# Mutational analysis of a minibinder against a DUF7693 protein

The target is a DUF7693 domain-containing protein from Burkholderiaceae.

Target sequence: MSAIQASEIVEVFRQALRGEIAVKVEGDESWDKIYCGDVEFMFGEWRIVVFNDCSEFDYVSSALAPDGREGEFDDWWPGSPVDMLTMEELAAMENLVESLEPEVRA

Starting binder sequence: QSPFERYVHEQMKELMNQLRMLKYYEGISPENNMKVLEIMFMLRKLKKSKKSFEEKLREAEKLKKMADELEKEILQ

A model of the two together, with the target as the first chain:
Amino acid sequence: MSAIQASEIVEVFRQALRGEIAVKVEGDESWDKIYCGDVEFMFGEWRIVVFNDCSEFDYVSSALAPDGREGEFDDWWPGSPVDMLTMEELAAMENLVESLEPEVRA
Amino acid sequence: QSPFERYVHEQMKELMNQLRMLKYYEGISPENNMKVLEIMFMLRKLKKSKKSFEEKLREAEKLKKMADELEKEILQ
């Protein structure tokens, strides 16, 4: 099984910014309610875990591709896929994830 | 979270902010950009570690010195 390349995840982020794929937060809490910790998302069919550090989109902790390939933080030495985004793209990603609400389970 | 733990977390966050500013500095050489990323990687590993907050602060101070020296090189 091939390793997930950082550039693949970067393209997924860019597709989300262009509105080409849906982004959902998994779990019960929105991004802005988590002080510090991993937050799991679905970016289209990609499962991507991003570390929230006081609202900053810090690094990708792990990813699961639609084809079953897995990746984690240490695979992308020295930089996270987040580090390949421009400053403007990073700010846009932070705004995008801050707008997400968990699905209601009531 | 104790005041000390908050202080340590704030120091690591300030350092990450500094490193991100350097990473996006216009005209940064590829070599210096790589050095910034390497320090960022070390800081992220430190944040992920189970070290005590006292040890995290000491290690973060070492990374801060590295970042400050790199900043001088980048901004010259």

All structures here are predicted, and all changes in binding are computed from them rather than measured.

1. The first step applies K13R, M16W and L37I to the starting binder. Predicted affinity is lower, so the start remains the current lead. Binder R13 still lies against target C54 but lacks the lysine's salt bridge to E56 and hydrogen bond to the D53 backbone. Binder W16 gains a hydrogen bond to target E56, while I37 loses most of the leucine's packing against target P78 and D83. The losses may outweigh the gain, though no single mutation can be blamed.

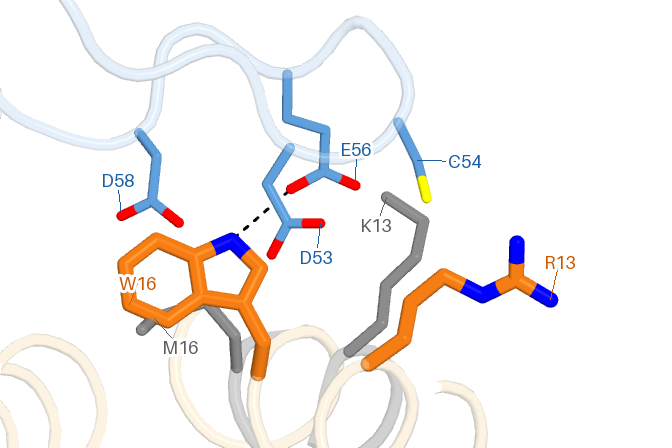
Binder K13R and M16W near target D53, C54, E56 and D58, with old side chains gray, new ones orange and target residues blue. Each close-up shows one of several predicted models, with close polar atoms joined by dashes; the discussion ignores those that don't recur across predictions.

2. With K48R, in the binder's second helix, computed binding goes up, and the variant becomes the current lead. Arginine rests against target Y59 and F73, as lysine did. Its flat guanidinium group may suit these aromatic rings better, but the unchanged contacts do not themselves explain the gain.

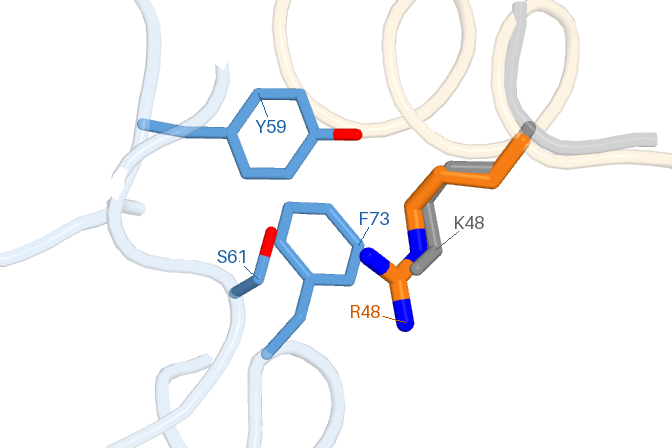
Binder K48R beside target Y59, S61 and F73.

3. The combination of Q1W, E38A and R44F is expected to be a far weaker binder and is dropped. It cannot be placed reliably on the target. In the current lead, E38 touches target W77, while R44 forms salt bridges with target D58 and D83 and lies against Y59 and F73. Phenylalanine cannot pair with those acids, which is a plausible cause, although the other mutations may contribute.

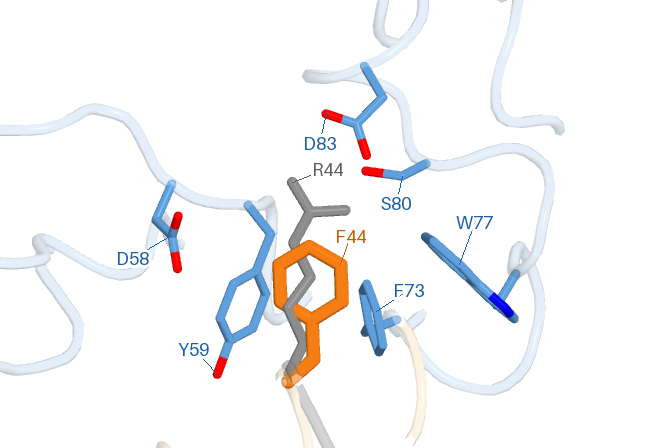
Binder R44F among target D58, Y59, F73, W77 and D83.

4. R6K, in the first helix, leaves predicted affinity about the same and is not kept. The arginine touches target Y35 and hydrogen bonds to it, whereas the lysine finds no lasting partner. This contact therefore seems to contribute little.

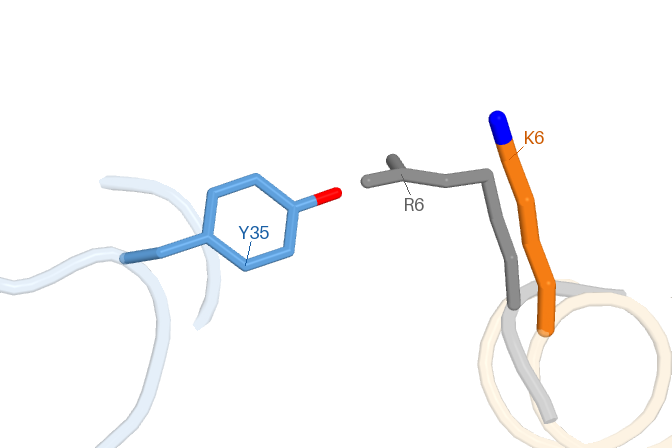
Binder R6K next to target Y35.

5. M16R performs on a par with the current lead in silico, so the lead is unchanged. Methionine only grazes target D58, but arginine forms salt bridges with D53 and D58 and lies along E56. Meanwhile, binder K13 loses its salt bridge to target E56, suggesting that charge pairs are traded without net benefit.

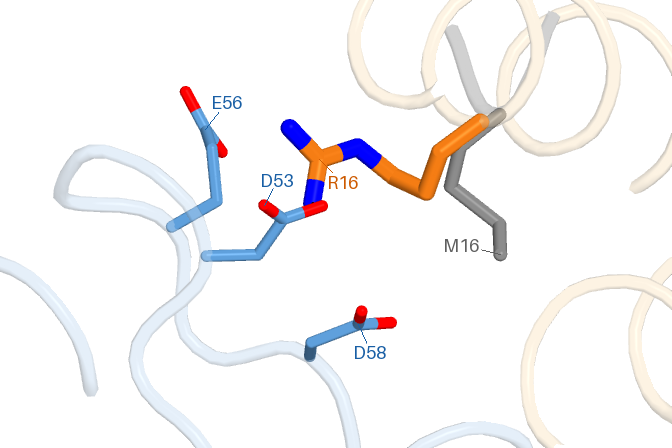
Binder M16R with target D53, E56 and D58.

6. When Y24T, R44H and R48Q are made together, computed binding goes down sharply and the set is discarded. No dependable bound arrangement emerges. The mutations remove the tyrosine that meets target L85, T86 and M87, along with the arginines covering target Y59 and F73. The shorter, largely neutral replacements probably cannot maintain these contacts, but their effects cannot be separated.

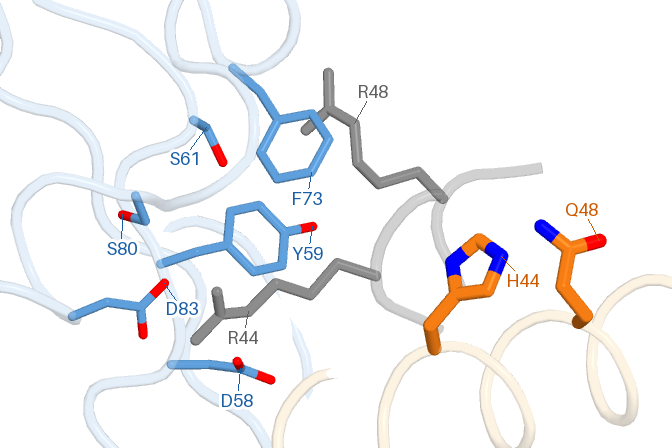
Binder R44H and R48Q, overlaid on the earlier design's pose, near target D58, Y59, F73 and D83.

7. N17R makes no appreciable difference to computed binding and is not carried forward. Asparagine scarcely reaches target E56, and arginine forms a salt bridge with it. However, binder R20 loses its own bridge to E56, so the acid appears simply to change partners.

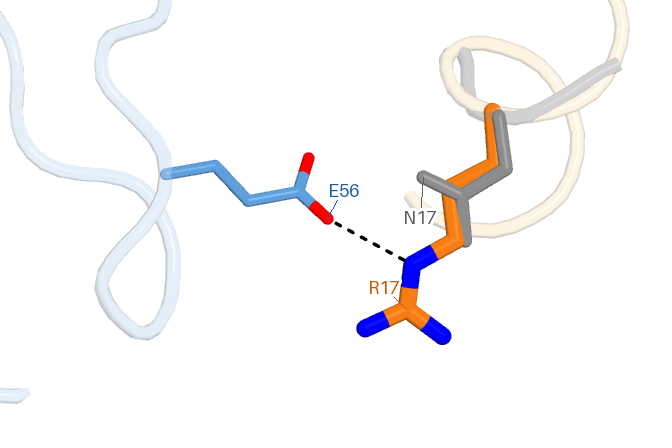
Binder N17R beside target E56.

8. A variant carrying H9I, M16R and F41W outperforms the current lead in silico and replaces it. Binder I9 settles against target Y35, which the histidine only brushed in the preceding lead. Binder R16 engages target D53 through a salt bridge and a backbone hydrogen bond, and W41 presents a larger ring to the phenylalanine's former partners, target F73, W77 and P78. Elsewhere, binder E10 and R48 gain hydrogen bonds to target Y35 and S61, respectively. Since M16R alone was neutral, the gain may come from better packing at position 9 or 41, or from the combination.

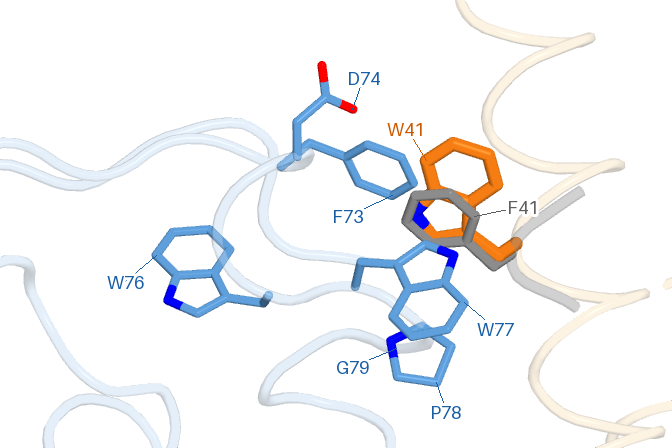
Binder F41W among target F73, W76, W77 and P78.

9. For R6K, I9D and L37I together, predicted affinity is much lower, and the current lead stands. The variant's position on the target is uncertain. In the lead, R6 and I9 lie against target Y35, and L37 against target D83. R6K was harmless earlier, and L37I has appeared only in unfavorable combinations. I9D is a reasonable suspect, because it exchanges a nonpolar contact for a negative charge near an acidic surface.

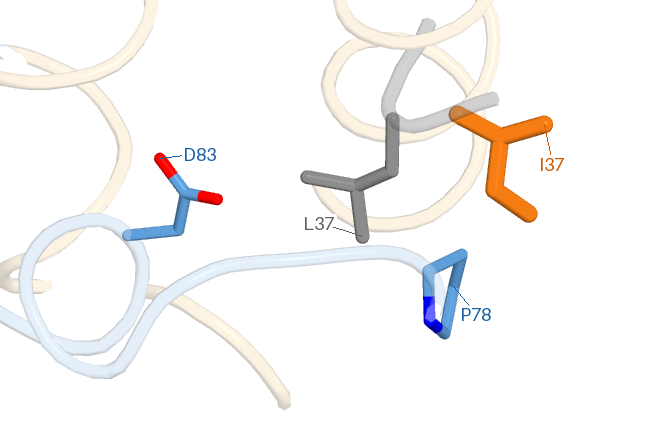
Binder L37I, superimposed on the earlier design's pose, with target P78 and D83.

10. M40F, in the second helix, is expected to give a weaker binder and is set aside. Methionine makes marginal contact with target D83, and phenylalanine makes equally marginal contact with D58. Binder R20 gains packing against target E56 but loses its hydrogen bond to the D58 backbone, so the rigid ring may disturb a useful interaction while adding little itself.

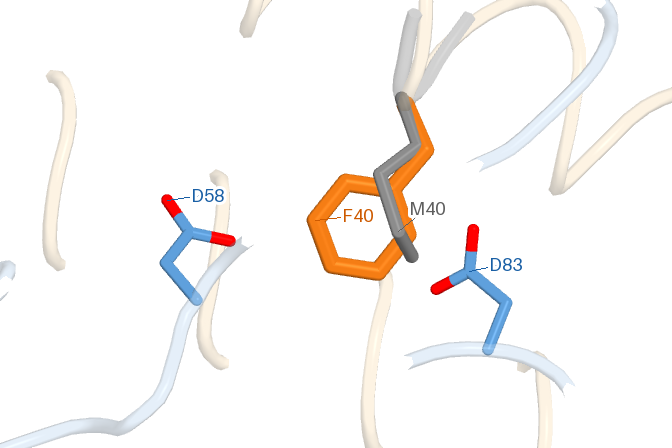
Binder M40F near target D58 and D83.

11. R48A sends computed binding steeply down, and the arginine is retained. With alanine, no trustworthy complex is predicted. A methyl group could hardly reproduce the arginine's packing against target Y59 and F73 or its hydrogen bond to S61. As the only mutation in this step, it identifies binder position 48 as a major support of the modelled interface.

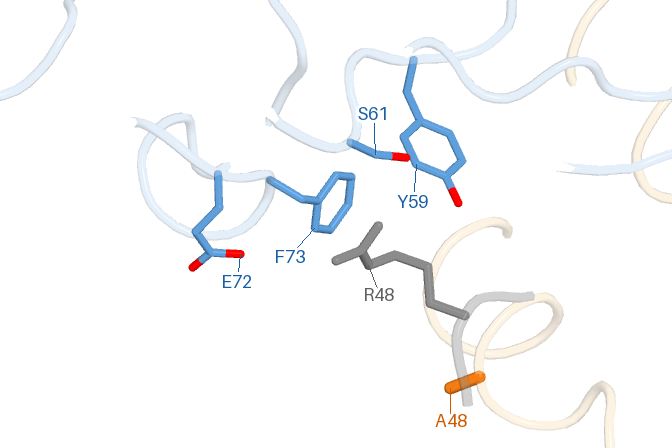
Binder R48A, placed on the earlier design's pose, beside target Y59, S61, E72 and F73.

12. The triple mutant R20N, K45E and R48L greatly underperforms in silico and is not adopted. Its binding mode is unresolved. In the current lead, R20 pairs with target E56 and E94, K45 pairs with target D74, and R48 covers target Y59 and F73. Removing these positive charges and placing an acid near D74 probably undermines the electrostatic match, though each mutation's share is unknown.

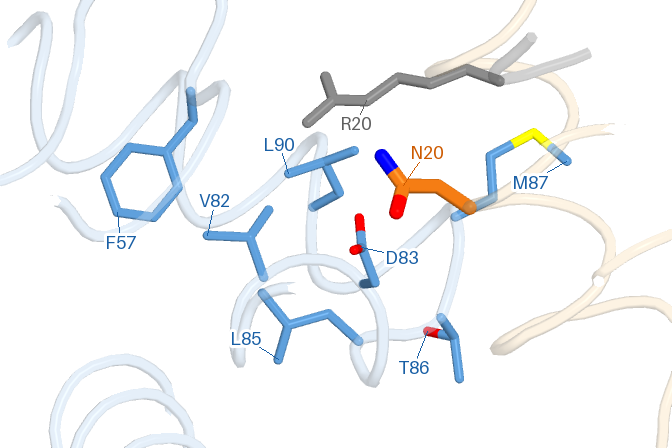
Binder R20N, overlaid on the earlier design's pose, near target F57, V82, D83 and L90.

13. Predicted affinity is far lower with K47E, so the lysine stays. Its salt bridges to target D53 and D58 give way to a glutamate close to those same acids, where repulsion is the likely result. The disturbance extends across the binder, as Q1 and I9 lose their packing against target Y35. A new salt bridge from binder R16 to target D58 evidently does not compensate.

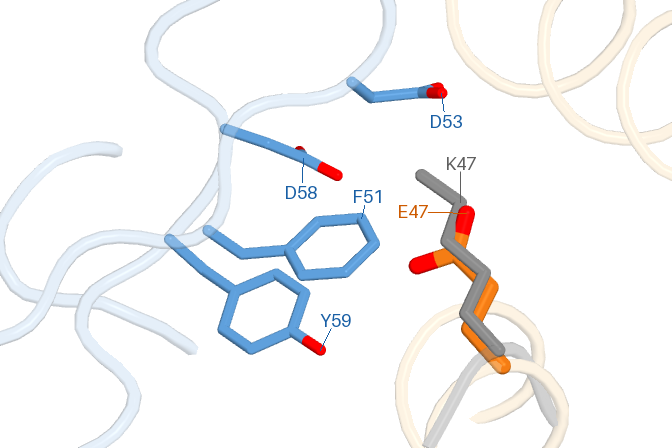
Binder K47E with target F51, D53, D58 and Y59.

14. R48Y yields what is expected to be a much weaker binder, leaving the current lead in place. Tyrosine only skims target Y59 and loses the arginine's contacts with F73 and S61. Taken with the lysine and alanine results, this suggests that the site favors a long, flexible, positive side chain, and that bulk or aromaticity is no substitute.

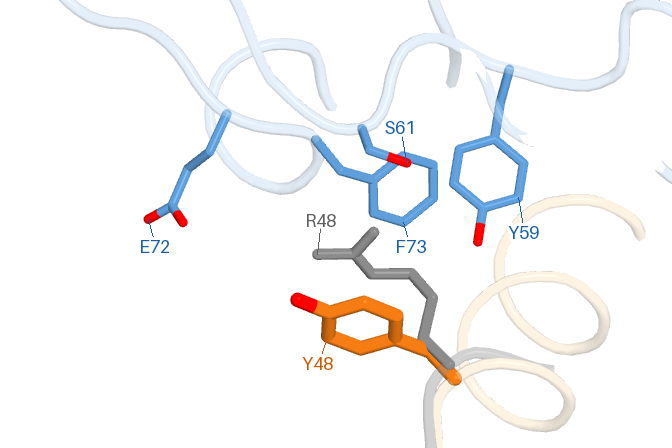
Binder R48Y beside target Y59, S61, E72 and F73.

15. After R6Y, R16E and R20I, computed binding goes down by a wide margin, and none is kept. Binder Y6 preserves contact with target Y35, but E16 brings negative charge close to target D53 and D58. Binder I20 has no stable partner, forfeiting the arginine's salt bridges to target E56 and E94 and its hydrogen bonds to the F57 and D58 backbone. The changes at 16 and 20 thus seem the likelier causes.

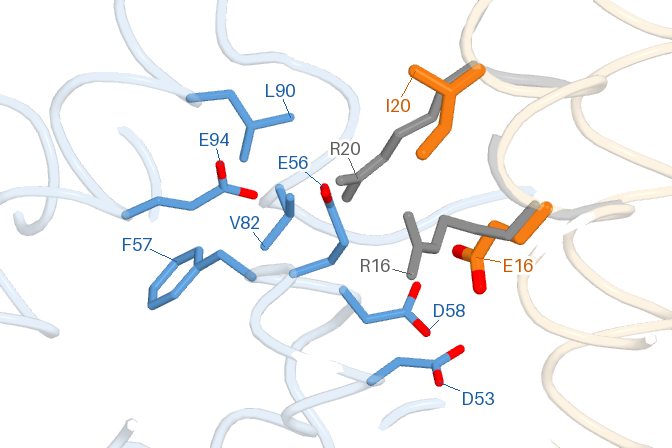
Binder R16E and R20I near target D53, E56, F57, D58 and E94.

16. Y24S underperforms the current lead in silico and is dropped. Tyrosine hydrogen bonds to the backbone of target L85 and rests against T86 and M87, whereas serine appears too short to reach them. Binder R20 also loses its salt bridges, and L37 its contact with target D83, so the tyrosine may help seat the surrounding interface.

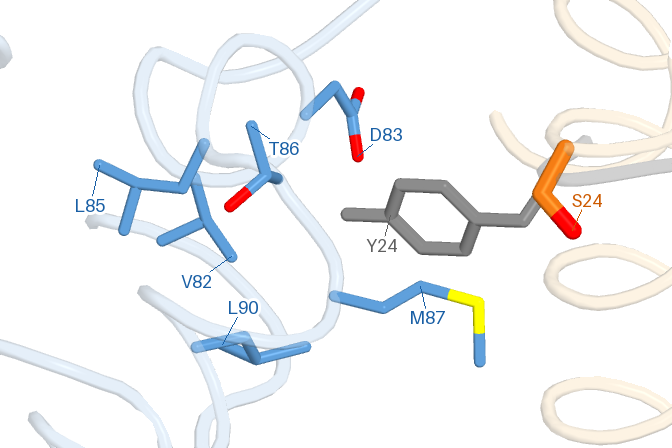
Binder Y24S among target D83, L85, T86 and M87.

17. Combining K13I, R20Y and R44S makes predicted affinity much lower, and the current lead is kept. Some packing survives: binder I13 meets target C54, Y20 meets target L90, and S44 meets target Y59 and F73. The arginines' salt bridges and backbone hydrogen bonds disappear, as do several contacts with target Y35. Packing alone seems insufficient at positions 20 and 44, although neither is tested separately.

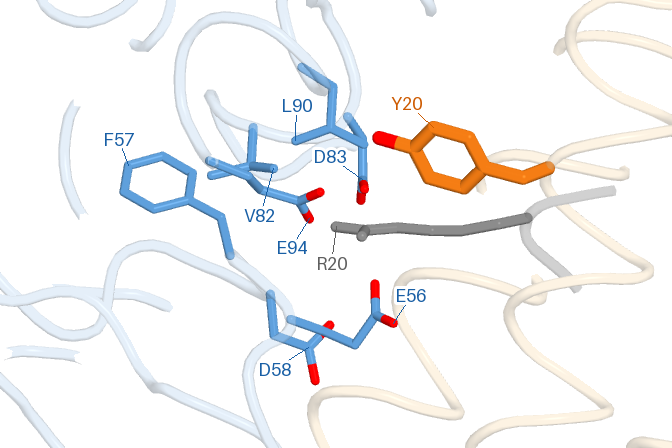
Binder R20Y with target E56, F57, D58, L90 and E94.

18. With K13Q, R20I and K47R, computed binding drops heavily, and the mutations are not retained. The prediction offers no reliable placement from which to read new contacts. K47R preserves the charge facing target D53 and D58, and K13Q alters a residue that only leans on target C54. Suspicion therefore falls mainly on R20I, which removes the partner of target E56 and E94, but this remains an inference.

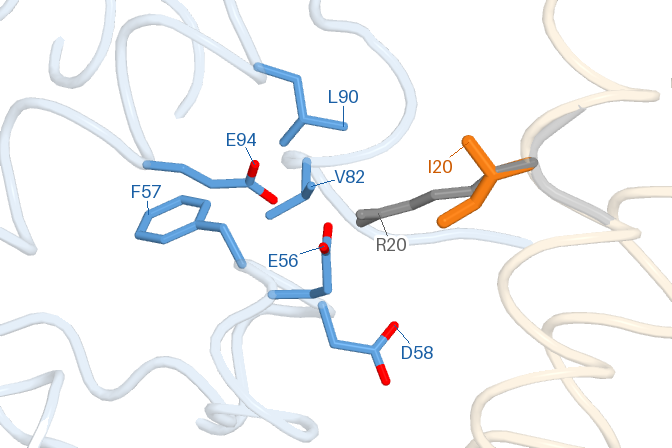
Binder R20I, superimposed on the earlier design's pose, near target E56, F57, D58, L90 and E94.

The best design overall is the one from step 8, carrying H9I, M16R, F41W and K48R. It is expected to be a far stronger binder than the start, and its interface is predicted with confidence.

Final binder sequence: QSPFERYVIEQMKELRNQLRMLKYYEGISPENNMKVLEIMWMLRKLKRSKKSFEEKLREAEKLKKMADELEKEILQ

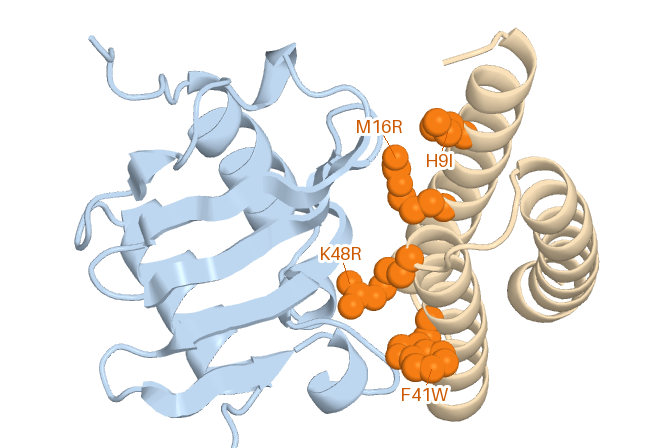
The final complex, with the target pale blue, the binder pale orange and side chains that differ from the start as orange spheres.

Against this target, the predictions favor long, positive side chains facing the acidic surface, flanked by nonpolar and aromatic packing. Single mutations give the clearest evidence, supporting arginine at binder position 48 against target Y59, S61 and F73, lysine at 47 beside target D53 and D58, and tyrosine at 24 against target L85 to M87. Binder R20, paired with target E56 and E94, and binder R44, paired with target D58 and D83, also appear central, though they change only in combinations. Binder I9, R16 and W41 are favored as a group, with I9 on target Y35, R16 on target D53, and W41 on target F73, W77 and P78.

The predictions disfavor acidic residues near target D53 and D58, small or aromatic replacements for binder R48, serine at 24 and phenylalanine at 40. Extra arginines bring no computed benefit on their own when a neighboring binder residue loses a salt bridge in exchange.